A helical minibinder against a Ydc2 resolvase domain

The surface covered by this binder was a mostly helical patch, with a mix of aromatic, polar and charged side chains, on a mitochondrial resolvase Ydc2 catalytic domain-containing protein from a viral metagenome. All structures and binding outcomes here were computed, and none was measured.

The target sequence, possibly a single domain of the protein, was: MNILSIDVGIINLGYVFANILDNEITVIECNRIDITNMRHRSVSFCDCKLHHEFCIPDYLDHFIQEHRDIFDTADIILIERQPPMGITNVQDLLFVKFRSKIKLISPGSVHKFFNMSNDYSFRKKQSQHISDSYLNTNINYNNNDRKHDITDAMLMILYYFKKMYKKKGITDFEEFRLISQII

The 67-residue minibinder started as: QAEEIRELLRRVARANFLGDYDEARRLLDEASDRFAELEAEADDEDDSEIQYLRVAVDYERNELRRQ

Co-folded model of the target and the binder:
């Protein structure tokens, strides 16, 4: 099963594309990108047929086209549910384009599941620690100065794996929930 | 030495995530011992790598204590 996870953003959009097979999670591709860099170099992209109005729909269309293979081969696309004052236009545009594949993930549910700190600085380090073993061989992750944009996308994959993909192993999931409630 | 501790902590995180709690405890004990040595030798306790490793060790201790 192929999963694309997107930490919604404009300047700092993070994504992870992974495969889940036989209880193993393999990261295929990840990055943090600025989708406003949709401009094709004037001398190198003369045949671009997408719109260039320098607005969020056009930024997103270029991002999707540049990464068409991972969008097309993804069986599920995880995106972070935005609050009412968040980046809901990116969320809604992705929904229109990929409704059959989209699963919205609450950031509060992810933070609770991993028992993460309420402090942003600690949570950033915790997110990196939890995700690092899956990402540490990828050059885009290793060279990135905003690793947390990638690791937040990875946490959604790990959350989805434990909650939804492992649902047949209900006993393990129920034991984890019970232990978390006792604390 | 820091990279070795980081690799141990990656293995702890994966073992704990997959439910191999005995292996996670064993690896965490080793990572904790090596981290204590690194921390004792550190010139700057506010070093970003030292702070990261401390957060990771504390996180895994708390998770295993909840088992």
């Amino acid at each position: 099963m192929n999963i694309l996870s997107i930490d919604v953003g404009i300047i700092n959009l993070g994504y992870v594309f992974a495969n889940i097979l036989d209880n193993e999670i393999t990261v295929i591709e990840c990055n943090r990108i600025d989708i406003t860099n949709m401009r094709h170099r004037s001398v190198s992209f003369c045949d671009c047929k997408l719109h260039h109005e320098f607005c969020i729909p056009d930024y997103l269309d270029h991002f999707i086209q540049e990464h068409r293979d991972i969008f097309d081969t993804a069986d599920i696309i995880l995106i972070e549910r935005q609050p009412p004052m968040g980046i809901t236009n990116v969320q809604d545009l992705l929904f229109v384009k990929f409704r059959s594949k989209i699963k919205l993930i609450s950031p509060g549910s992810v933070h609770k599941f991993f028992n993460m700190s309420n402090d942003y600085s600690f949570r950033k380090k915790q997110s990196q620690h939890i995700s690092d073993s899956y990402l540490n061989t990828n050059i885009n992750y290793n060279n990135n100065d905003r690793k947390h944009d990638i690791t937040d996308a990875m946490l959604m994959i790990l959350y989805y794996f434990k909650k939804m993909y492992k649902k047949k192993g209900i006993t393990d999931f129920e034991e984890f929930r019970l232990i978390s409630q006792i604390i | 030495q820091a990279e070795e501790i980081r690799e141990l902590l990656r293995r702890v995180a994966r073992a704990n995530f997959l439910g191999d709690y005995d292996e996670a405890r064993r690896l965490l004990d080793e990572a904790s011992d090596r981290f204590a040595e690194l921390e004792a030798e550190a010139d700057d306790e506010d070093d970003s790598e030292i702070q990261y490793l401390r957060v990771a060790v504390d996180y895994e201790r708390n998770e295993l204590r909840r088992q």

Its first and third helices faced the target. Each variant carried one binder mutation and was compared with the baseline, meaning the best design up to that point.

The first variant changed R to T at position 10, in the first helix. R10 lay against the target's D132, S133 and N136 and formed a salt bridge with D132. The predicted effect was negative. Threonine kept only the S133 contact, and the binder's E63 lost its hydrogen bond to the target's N115. A short, neutral side chain probably could not replace arginine's reach and charge.

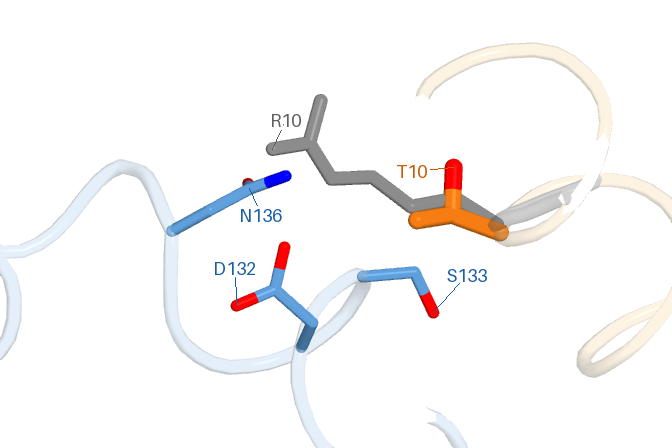
R to T at position 10, with the old side chain in gray, the new one in orange, and target residues D132, S133 and N136 in blue. Here and below, any dashes link polar atoms that lie close in one sampled model; a bond that most other predictions lack is treated as absent in the text.

Next came E to L at position 60, in the third helix, where the glutamate rested on the target's H129 and hydrogen-bonded to it. This variant came out far behind in the prediction. It could not be placed reliably on the target, but a likely cause was that leucine's side chain offered the histidine no polar partner.

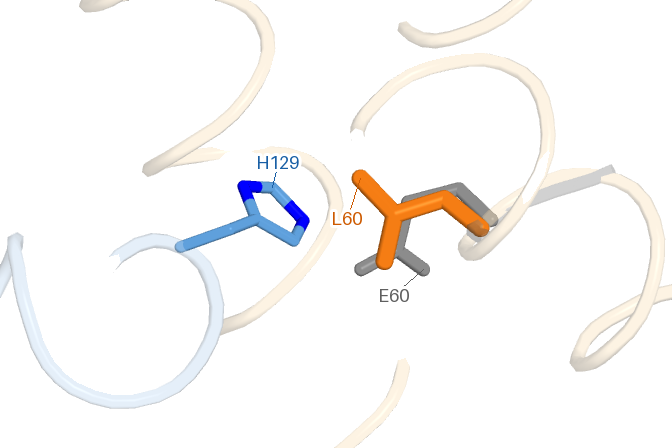
E to L at position 60, laid onto the earlier design's pose, with target residue H129.

On the same helix, V to F at position 55 replaced a valine nestled against the target's F122 and K125. The mutation was computed to be strongly unfavorable. Phenylalanine touched K125 and Q126 and gave up F122. The binder's Y52 lost its contact with target Q128 and its hydrogen bond to the H129 backbone, while the binder's Y59 traded Q126 for H129. The larger ring appeared to disturb both tyrosines.

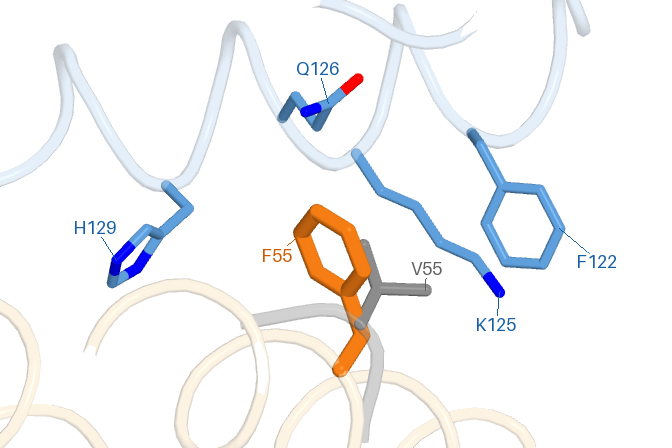
V to F at position 55, with target residues F122, K125, Q126 and H129.

Back in the first helix, the mutation was F to I at position 17. F17 sat among the target's F114, L158, F161 and K162, and its backbone hydrogen-bonded to K162. The predicted effect was strongly negative, and no dependable binding arrangement emerged. Isoleucine remained hydrophobic, which suggested that the size and flat shape of the ring mattered too.

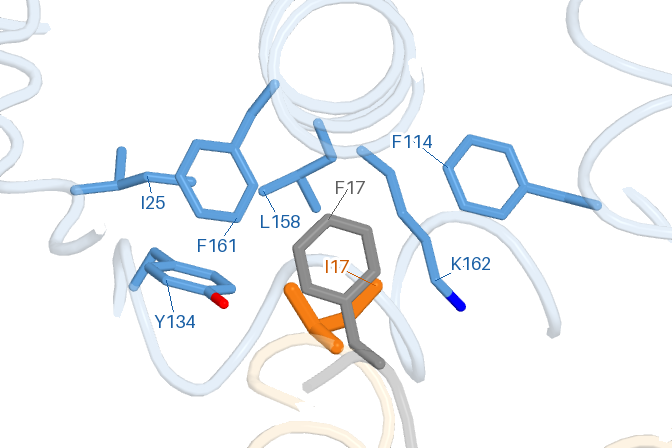
F to I at position 17, with target residues I25, F114, Y134, L158, F161 and K162.

Q to M at position 51 altered a third-helix residue that only grazed the target's K125. The variant came out about level in the prediction, and the baseline stayed. Methionine brushed the target's F122 and K125, probably too lightly for its hydrophobic character to count.

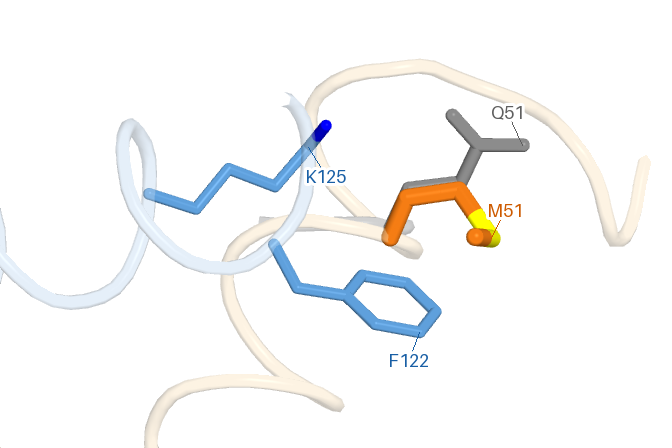
Q to M at position 51, with target residues F122 and K125.

F to V at position 17 again replaced the ring lodged against the target's F114, L158, F161 and K162. This was computed to be highly unfavorable, with the binder's placement left uncertain. Valine, smaller still than isoleucine, presumably left much of that hydrophobic surface uncovered.

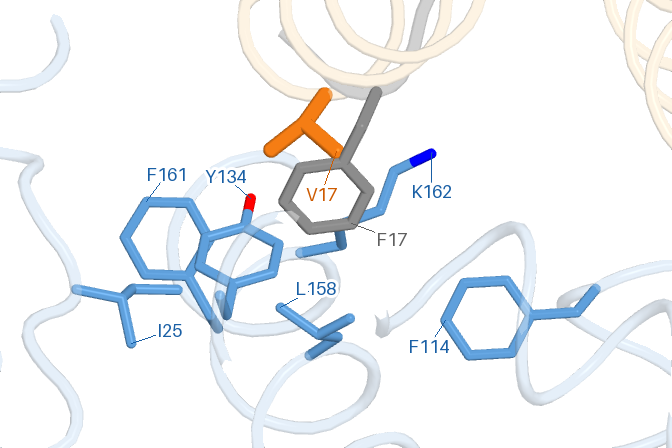
F to V at position 17, with target residues I25, F114, Y134, L158, F161 and K162.

Another variant changed F to D at position 17, within the same cluster of target side chains. It fell far behind in the prediction and gave no trustworthy model of the complex. Although the target's K162 was nearby, taking a carboxylate out of water into such oily surroundings was probably costly. Like the other two replacements, aspartate also lacked the ring.

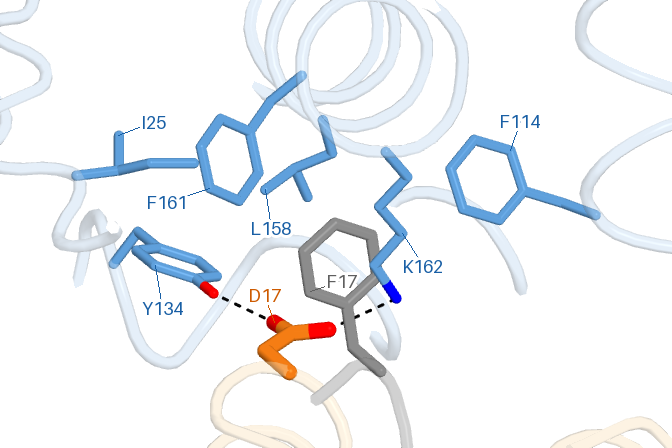
F to D at position 17, with target residues I25, F114, Y134, L158, F161 and K162.

Near the end of the third helix, R to E at position 66 reversed the charge of a residue that leaned on the target's N115 and hydrogen-bonded to it. The predicted effect was large and negative, and the new contacts could not be established. The cause might have been the shorter reach, the lost hydrogen-bond donor, or added negative charge on an already acidic helix.

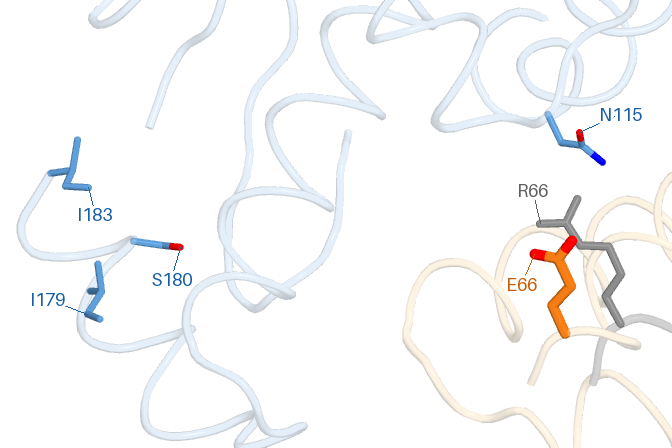
R to E at position 66, with target residues N115, I179, S180 and I183.

L to N at position 18 changed a first-helix leucine that made only glancing contact with the target's K162. This variant came out ahead in the prediction and became the baseline, so N18 was carried forward. The asparagine had no lasting contact with the target. Elsewhere, the binder's R14 gained a hydrogen bond to target Y134, and the binder's A13 eased away from target H129. A polar residue may have suited this edge position better, though the contacts did not clearly explain the gain.

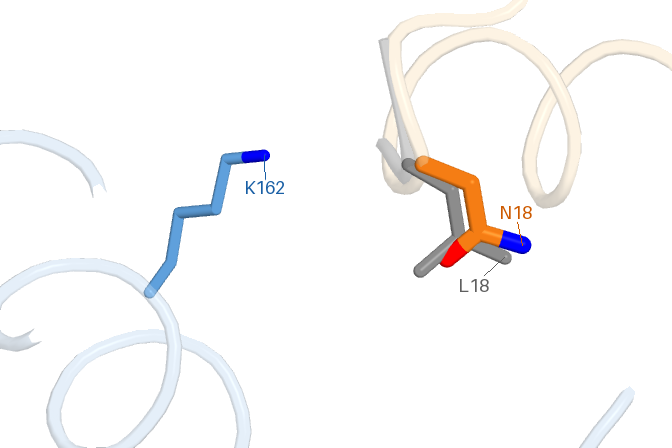
L to N at position 18, with target residue K162.

On that baseline, A to Q at position 13 lengthened a side chain that just reached the target's H129 and I130. The mutation was computed to be strongly unfavorable, and the binder no longer had a reliable position. Alanine's light contact may have reflected a tight space, with too little room for glutamine.

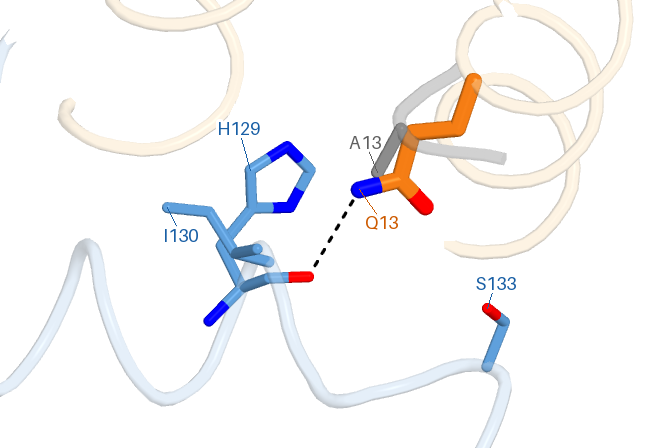
A to Q at position 13, with target residues H129, I130 and S133.

R to T at position 10 then recurred, now alongside N18. The arginine still touched the target's D132, S133 and N136 and held its salt bridge. The variant came out behind in the prediction. Threonine merely skimmed the target's H129, D132 and S133. The same outcome on two backgrounds strengthened the case for a long, positive side chain opposite D132.

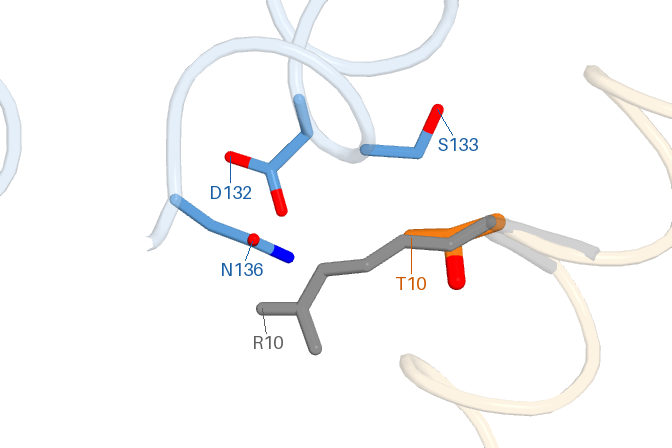
R to T at position 10, with target residues D132, S133 and N136.

Y to F at position 52 removed the hydroxyl from a tyrosine that lay along the target's K125, Q128 and H129 and hydrogen-bonded to the H129 backbone. The predicted effect was negative. Phenylalanine kept the same neighbors but lost the hydrogen bond, and a new salt bridge between the binder's R6 and the target's D132 did not make up the difference. The hydroxyl therefore seemed to contribute in its own right.

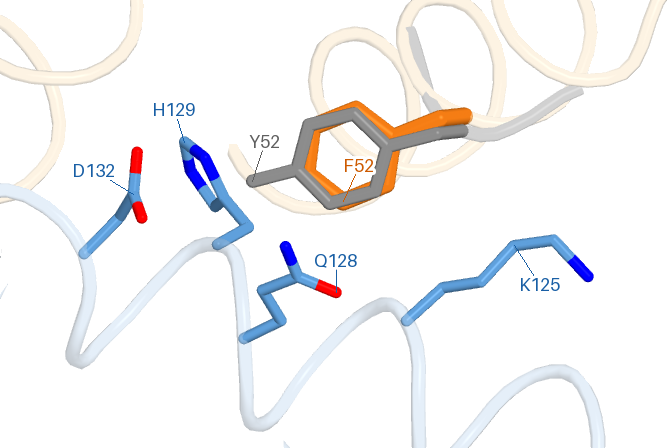
Y to F at position 52, with target residues K125, Q128, H129 and D132.

In the second helix, Y to F at position 21 made the same chemical change to a residue with no consistent target contact. The predicted effect was neutral, and the mutation was not kept. Phenylalanine also stayed clear of the target, and the hydroxyl was probably dispensable because it had no partner across the interface.

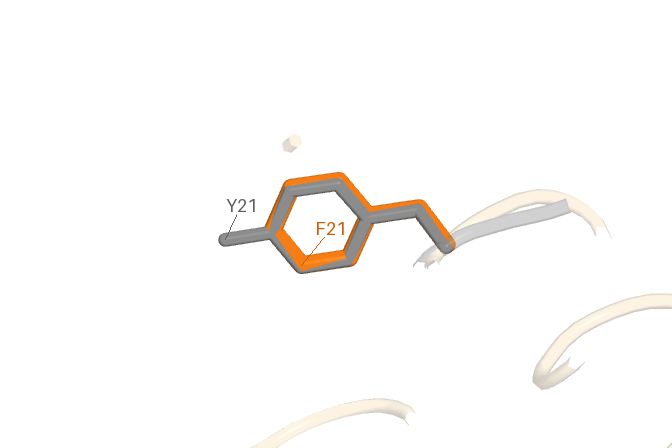
Y to F at position 21, with no target residue close enough to be drawn.

N to T at position 16 changed the residue just before the binder's F17, another with no persistent target contact. It was computed to be favorable, and T16 joined N18 in the baseline. Threonine did not engage the target either, but the binder's A13 and Y59 both gained contact with target H129. The benefit was probably indirect, perhaps a small change in how the helices sat.

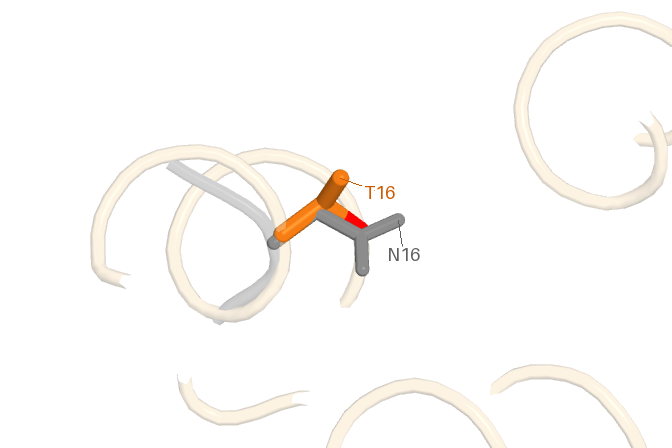
N to T at position 16, with no target residue close enough to be drawn.

Q to K at position 51 put a positive charge where glutamine lightly touched the target's K125. The prediction was essentially unchanged, so glutamine stayed. Lysine made the same faint contact. As with methionine, the position seemed too peripheral to matter much.

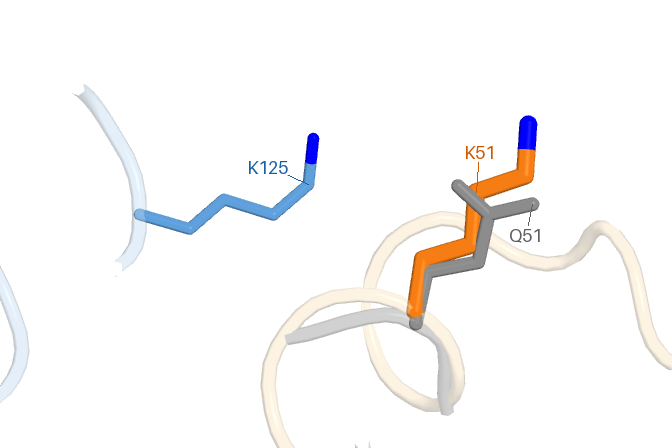
Q to K at position 51, with target residue K125.

The best design overall combined L to N at position 18 with N to T at position 16. It came out far ahead of the start in the prediction, with a confidently modelled interface. Its sequence was: QAEEIRELLRRVARATFNGDYDEARRLLDEASDRFAELEAEADDEDDSEIQYLRVAVDYERNELRRQ

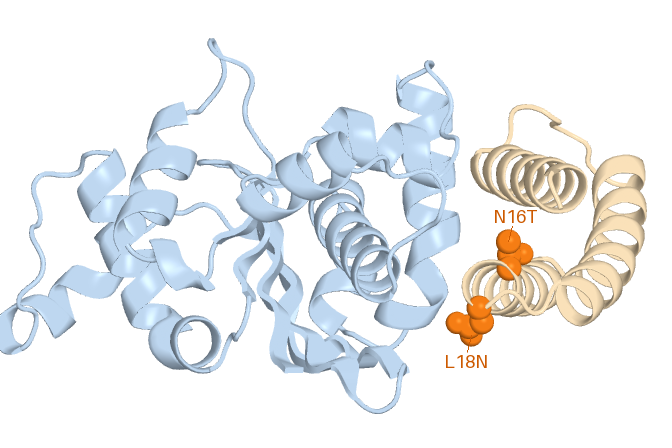
The whole final complex, with the target in pale blue, the binder in pale orange, and the changed side chains T16 and N18 as orange spheres.

On the binder's first helix, the predictions favored an aromatic ring at position 17 against the target's F114, L158 and F161, a long positive side chain at 10 opposite D132, and a small residue at 13. They also preferred threonine at 16 and asparagine at 18, although neither held the target directly. In the final model, the binder's R14 formed a salt bridge with target E24 and a hydrogen bond with S133, but it was never mutated.

On the third helix, the predictions favored hydrogen-bonding partners for the target's H129, namely tyrosine at 52 and glutamate at 60, along with a compact hydrophobic residue at 55. The binder's A56, Y59 and E63 completed that face but went untested. Arginine was preferred to glutamate at 66, even though it was not among the final model's main contacts. The changes to avoid, by these predictions, were replacing the ring at 17 with a smaller side chain, adding bulk at 13 or 55, making 66 acidic, and giving up the salt bridge at 10 or the hydrogen bonds at 52 and 60.